Student: How does a nanobody hold a surface that mixes exposed aromatic rings with charged side chains? The target is a bacterial cold-shock domain (CSD) protein.

Target sequence: MNQGTIKRIFRDKGFGFIAADDGREVFFHRSELIGVEMEALSEGDSLTFEVIKGQKGPQAAKIKKT

Starting nanobody: QVQLVETGGGLVQAGGSLRLSCAASGSISSNYYFGWFRQAPGKEREFVATISWSTGRTYYADSVKGRFTISRDNGKNMVYLQMHSLKPEDTAIYYCAAGDLRGAFQYGVADYWGQGTQVTVSS

Computed backbone of the complex, before any changes:
């Protein structure tokens, strides 16, 4: 289980980036959010997530707000 | 508050070479990445290359690996794109970009953009 905070949100594009506690910059898409809408998220919010390998680098899956 | 101005575009024959320059001014942070993007007519803007301002580490799109080289000169606040073995498919407006999210460049996102410089490669 990975943890991190939202570094940047691009709401009009439906994605953003997490500053993971392990130092990685991890992409997330709104389709992987569980129990929260993107409109309720803010930069600095804490998330838990799994990391999967994406075509353009690491991506977050099964994302929950903590 | 970063301004970016590209120069060096022009017309070149296939197989030729061209060097683009990007002059950066304003508040440049050491943790920024600078990069080049391009947009051909009727296509989406696509990532070309990026370089870490502090470390000089580079990343390239597969379509340009081995032909293009990104570099920077911290002392002159310049970023360059050296292009070799140019193909008609490289024809595009080339944009200099900057931001603190390296991964965002591969999704077409940066915090600062230049106005672009036209590169045209004739066959």
């Amino acid at each position: 289980m990975n943890q991190g905070t939202i570094k940047r949100i691009f709401r009009d594009k439906g994605f953003g980036f997490i500053a993971a506690d392990d130092g990685r910059e991890v992409f997330f898409h709104r389709s992987e959010l569980i129990g929260v809408e993107m409109e309720a998220l803010s930069e600095g919010d804490s998330l838990t997530f799994e990391v999967i390998k994406g075509q353009k680098g690491p991506q977050a899956a099964k994302i929950k707000k903590t | 508050q970063v301004q970016l101005v590209e120069t060096g575009g022009g017309l070149v024959q296939a197989g030729g070479s061209l060097r683009l320059s990007c002059a950066a001014s304003g508040s440049i942070s050491s943790n920024y990445y600078f990069g080049w993007f391009r947009q051909a007519p009727g296509k989406e803007r696509e990532f070309v290359a990026t370089i870490s301002w502090s470390t000089g580490r580079t990343y390239y799109a597969d379509s340009v690996k081995g032909r293009f080289t990104i570099s920077r000169d911290n002392g002159k606040n310049m970023v360059y794109l050296q292009m070799h073995s140019l193909k008609p498919e490289d024809t595009a407006i080339y944009y200099c970009a900057a931001g603190d999210l390296r991964g965002a460049f591969q999704y077409g996102v940066a915090d600062y953009w230049g106005q672009g410089t036209q590169v045209t490669v004739s066959s």

Tutor: It must cover the rings while accommodating the charges. Every structure and binding outcome here is computed, not measured. Numbering runs sequentially along each chain.

The binder starts by using CDR3. Its Leu101, Ala104, Tyr107 and Val109 lie against the target's Phe10, Phe15, Phe17 and Phe27. Asp100 and Asp111 pair with target Arg8, while backbone hydrogen bonds reach target Glu25 and Lys56.

Student: Calling the best design so far the parent, does Ala104Arg + Tyr107Phe make it bind better?

Tutor: No, predicted binding is far worse. In the parent, both residues touch target Phe17, and Tyr107 also meets Phe27 and Lys56. The variant has no reliable pose, so either arginine's bulk and charge or the missing hydroxyl could be responsible.

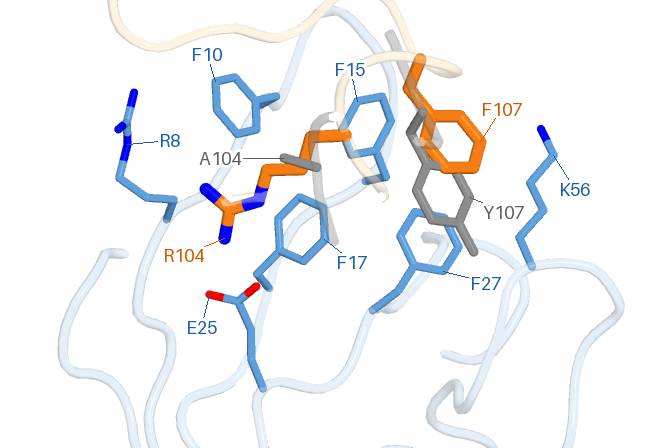
Ala104Arg + Tyr107Phe near target Phe17, Phe27 and Lys56, with old side chains gray, new ones orange and target residues blue. Throughout, dashed lines are the polar contacts of just the one model drawn; some don't hold up in repeat predictions, and the text doesn't count them.

Student: What is the expected outcome of Ala104Thr?

Tutor: Likely impaired, with no dependable pose. Alanine's methyl rests on target Phe17, perhaps leaving too little room for a branched, polar side chain.

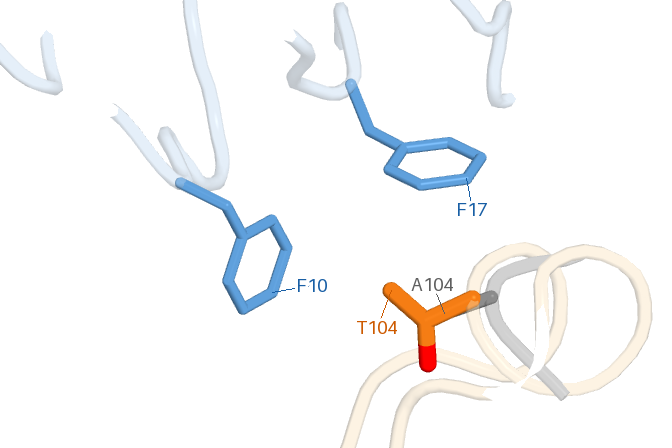
Ala104Thr with target Phe10 and Phe17.

Student: Would Gly103Leu strengthen the grip?

Tutor: Yes, it is predicted to. Leucine keeps glycine's backbone hydrogen bond to target Glu25 and adds packing against Phe17, Glu25, Val26 and Phe27, plausibly filling vacant hydrophobic space. Binder Asp100 gains target Lys7 and Val109 gains Phe17, although Leu101 leaves Phe10. This becomes the parent.

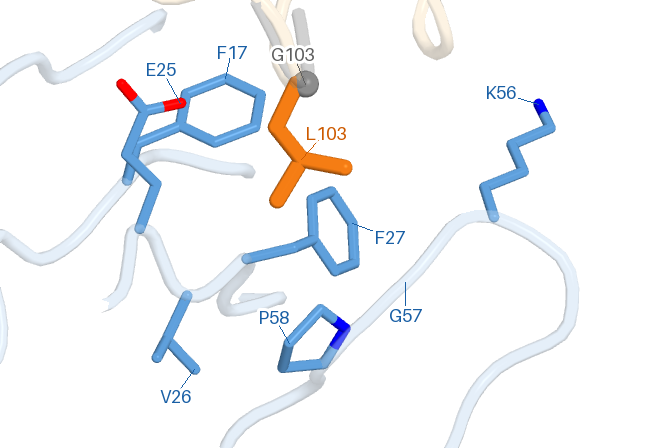
Gly103Leu with target Phe17, Glu25, Val26 and Phe27.

Student: Is the binder worse after Arg102Phe?

Tutor: No, modelled binding is about the same. Both residues hydrogen-bond to target Glu25 through the backbone, which may explain why the side chain matters little. The parent stays.

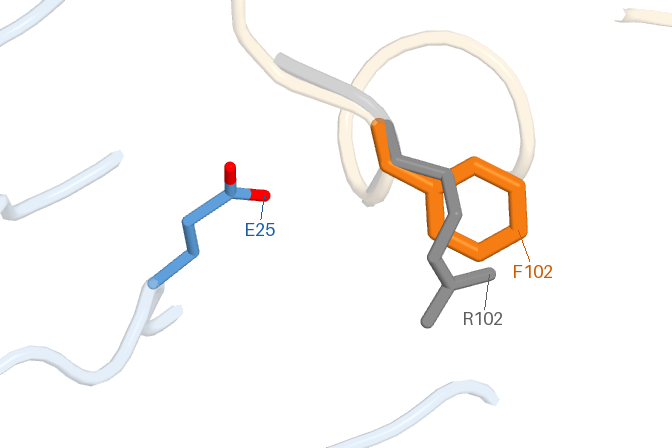
Arg102Phe with target Glu25.

Student: Would Asp100Glu + Arg102Phe tighten or loosen the grip?

Tutor: Tighten it, by prediction, and both are kept. The salt bridges to target Lys7 and Arg8 and the backbone bond to Glu25 persist. Since Phe102 alone changes little, glutamate's longer reach may help, by itself or in combination.

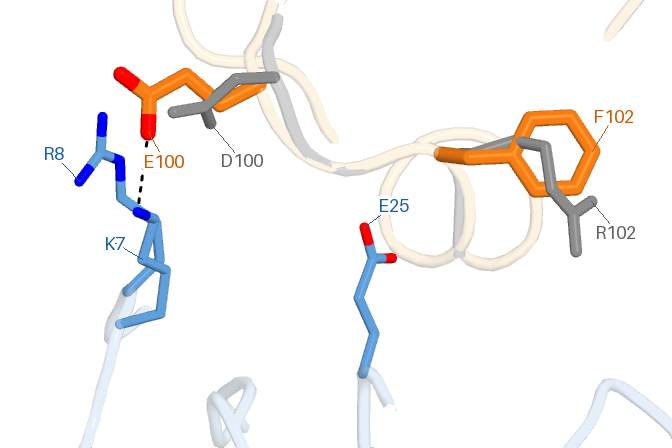
Asp100Glu + Arg102Phe with target Lys7, Arg8 and Glu25.

Student: Will the target be bound less tightly after Arg57Ser + Gln106Leu?

Tutor: No, more tightly in the model, and both carry forward. Leu106 retains the backbone bond to target Lys56 and adds packing, presumably along lysine's hydrocarbon stem. Binder position 57, in CDR2, has no steady contact either way. This pair alone cannot apportion the credit.

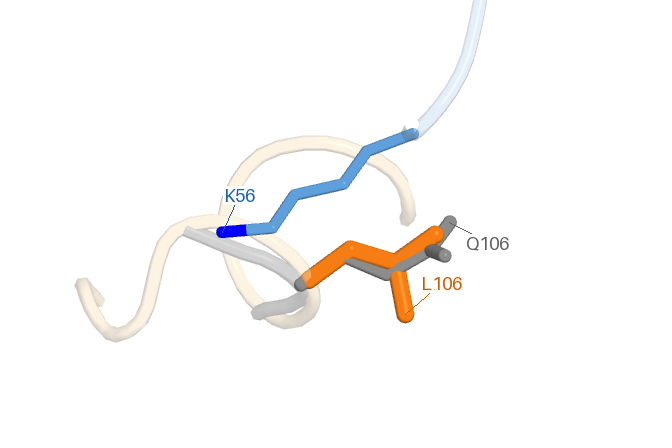
Gln106Leu with target Lys56.

Student: Does Leu103Trp + Leu106Glu improve binding?

Tutor: No, computed binding drops sharply, and no trustworthy pose emerges. Tryptophan may overfill the space by target Phe17 and Phe27, or glutamate may replace leucine poorly against Lys56, despite its complementary charge.

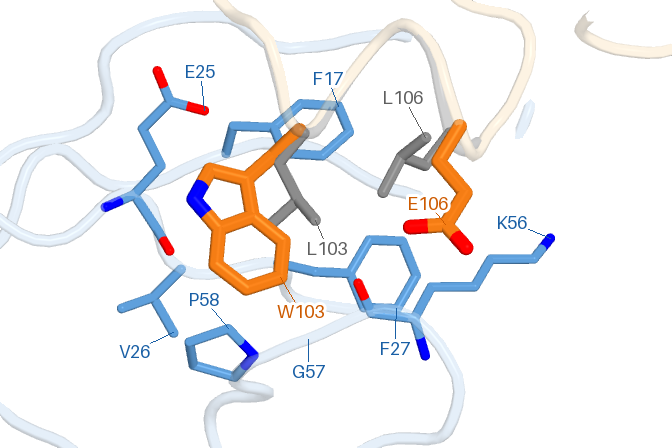
Leu103Trp + Leu106Glu laid onto the parent's pose, with target Phe17, Phe27 and Lys56.

Student: What should we expect from Tyr107Asn?

Tutor: Likely severe impairment, with the pose unresolved. The parent's tyrosine spans target Phe15, Phe17, Phe27 and Lys56. A small, polar amide probably cannot cover that aromatic patch.

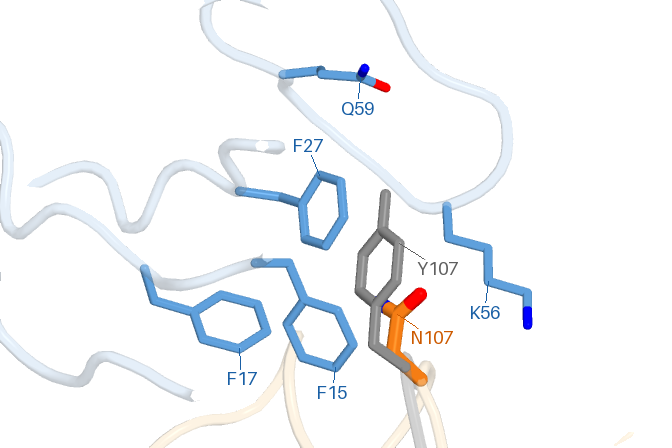
Tyr107Asn with target Phe15, Phe17, Phe27 and Lys56.

Student: Would Tyr32Asn + Gly108Asn strengthen the hold?

Tutor: Yes, the prediction improves, making this the parent. Neither position 32 in CDR1 nor 108 in CDR3 steadily touches the target before or after, so contacts do not explain the gain.

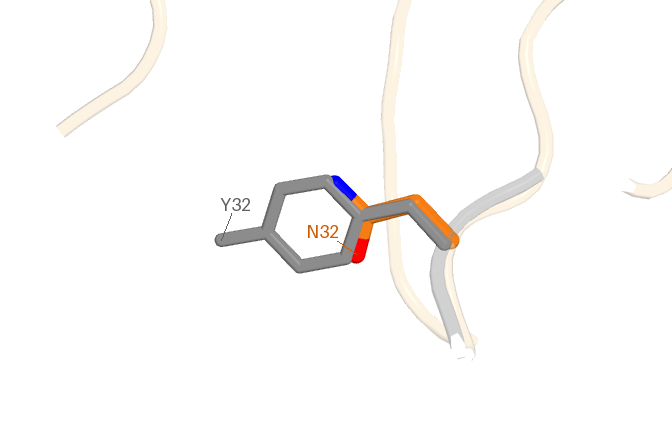
Tyr32Asn, with no target residue close enough to draw.

Student: Is Leu106Phe + Tyr107Ala a worse binder than the parent?

Tutor: Yes, it is expected to be much worse, and its placement is uncertain. Removing the ring that covers the target's phenylalanines is a likely cause, though Phe106 might also fit poorly against Lys56.

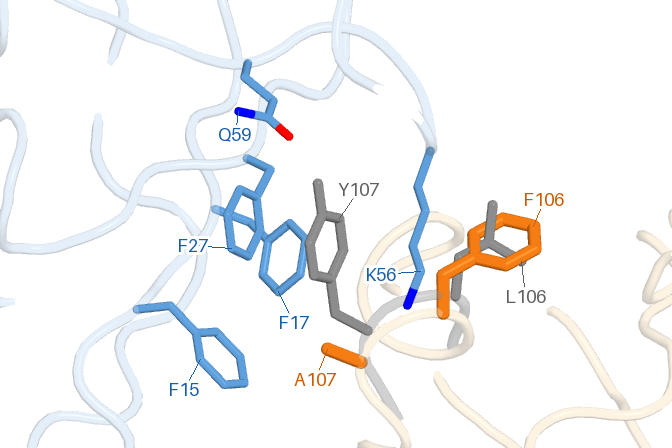
Leu106Phe + Tyr107Ala with target Phe15, Phe17, Phe27 and Lys56.

Student: Does Val109Ser tighten or loosen things?

Tutor: It loosens the modelled grip. Valine touches target Phe10, Lys13, Phe15 and Phe17; serine packs only against Phe10 and hydrogen-bonds to Lys13. Binder Asn108 also bonds to Lys13 and Ala104 reaches Phe10, but the links from Glu100 to Arg8, Phe102 to Glu25 and Leu106's packing on Lys56 disappear. The new contacts apparently cannot repay those losses.

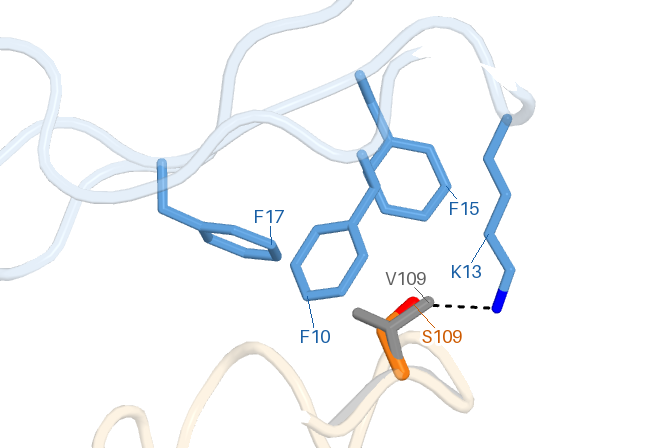
Val109Ser with target Phe10, Lys13, Phe15 and Phe17.

Student: Will the target be held less tightly after Leu103Ile?

Tutor: Yes, less tightly by prediction. Of leucine's contacts, isoleucine keeps only target Phe17. Both backbone bonds to Glu25 vanish, as does Leu106's packing against Lys56. Branching next to the backbone may displace the loop, so shape seems to matter as well as hydrophobicity.

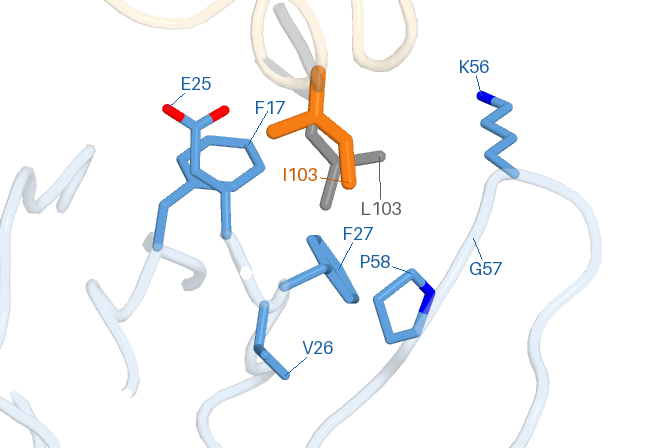
Leu103Ile with target Phe17, Glu25, Val26 and Phe27.

Student: Does Phe102Lys + Asp111Lys bind better?

Tutor: No, far worse in the model. Lys102 keeps the backbone bond to target Glu25, but Lys111 merely lies against Arg8, where aspartate forms a salt bridge. Glu100 loses Arg8 too, and Leu106 stops packing against Lys56. Charge reversal at 111 is the likelier culprit, though it is not isolated.

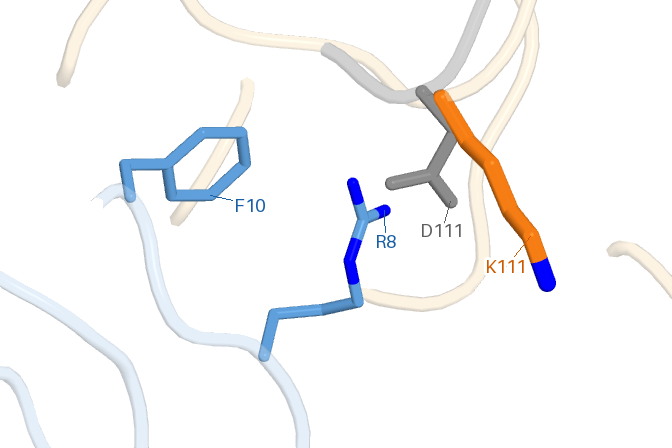
Asp111Lys with target Arg8 and Phe10.

Student: What is the forecast for Leu106Gln?

Tutor: Likely impaired. Glutamine both packs against target Lys56 and keeps the backbone bond, so the contacts offer no clear explanation. This reversion does suggest that leucine contributes to the earlier paired gain.

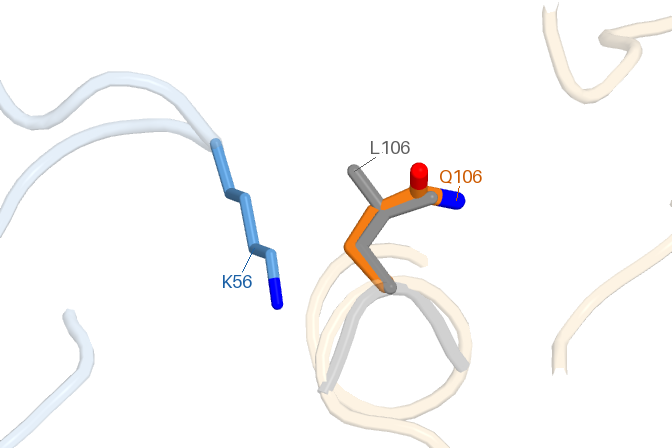
Leu106Gln with target Lys56.

Student: Would Tyr107Met + Asp111Gln strengthen the grip?

Tutor: No, the predicted grip weakens greatly, leaving no credible pose. Methionine lacks a flat ring for the target's phenylalanines, and glutamine lacks a charge for Arg8. Either could matter.

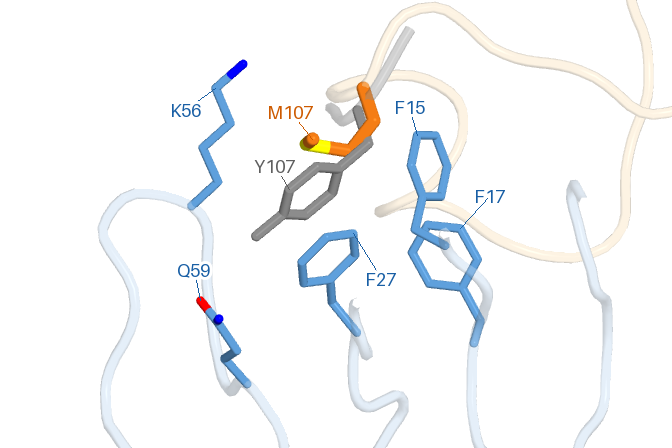
Tyr107Met with target Phe15, Phe17, Phe27 and Lys56.

Student: Is the binder worse after Leu106Ser + Ala110Phe?

Tutor: Yes, computed binding is far worse, without a settled pose. Serine offers target Lys56 little hydrophobic surface, while phenylalanine adds bulk where alanine only grazes Phe10. Their effects cannot be separated.

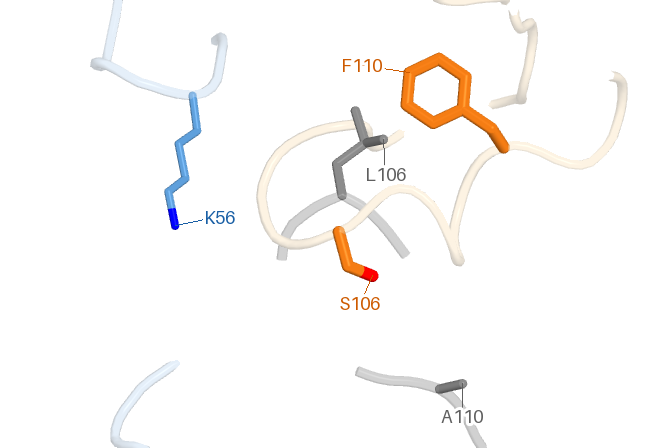
Leu106Ser + Ala110Phe with target Lys56.

Student: Would Leu101Ala + Ala110Thr tighten or loosen the hold?

Tutor: Loosen it, the model suggests. Leu101 touches target Lys7, Arg8, Phe17 and Glu25; alanine retains only Phe17. Binder Glu100 trades both salt bridges for a backbone bond to Lys7, and Leu103 loses Phe27, although Ala104 gains Phe10. Thr110 still just brushes Phe10, so the shortened 101 is the likelier cause.

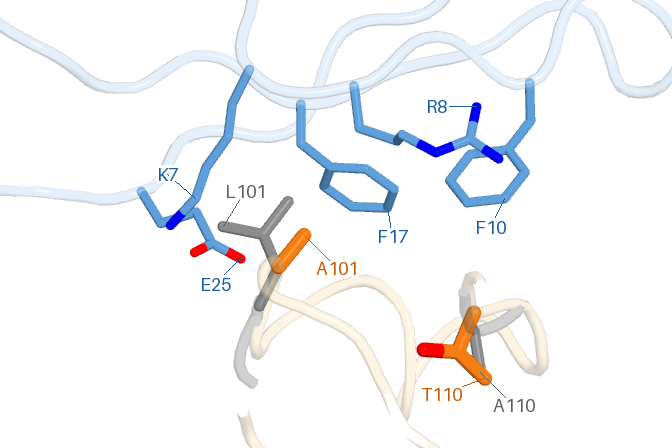
Leu101Ala + Ala110Thr with target Lys7, Arg8, Phe10, Phe17 and Glu25.

Student: Which design comes out best?

Tutor: The one carrying Tyr32Asn + Arg57Ser + Asp100Glu + Arg102Phe + Gly103Leu + Gln106Leu + Gly108Asn. It is predicted to bind far better than the start, with a confidently modelled interface.

Final sequence: QVQLVETGGGLVQAGGSLRLSCAASGSISSNNYFGWFRQAPGKEREFVATISWSTGSTYYADSVKGRFTISRDNGKNMVYLQMHSLKPEDTAIYYCAAGELFLAFLYNVADYWGQGTQVTVSS

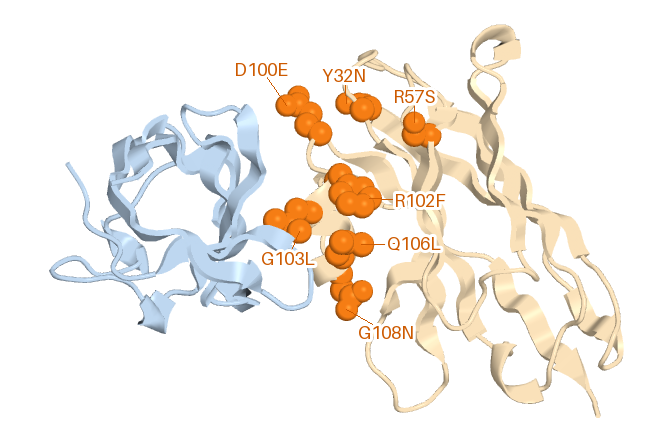
The final complex, with the target pale blue, the binder pale orange and side chains differing from the start as orange spheres.

Student: So what does this target want from a binder?

Tutor: The predictions favor a closely fitted hydrophobic CDR3 over the target's phenylalanines: leucines at 101 and 103, a small alanine at 104, tyrosine at 107 and valine at 109. Around that core, they favor acidic Glu100 and Asp111 facing target Lys7 and Arg8, Leu106 against Lys56, and backbone bonds from 102 and 103 to Glu25. The side chain at 102 appears more forgiving.

They argue against branching near the backbone at 103 or 104 and against small polar replacements at 107 or 109. On the less certain evidence of paired mutations, also avoid shrinking 101, putting very bulky residues at 103 or 104, and placing positive charge at 111.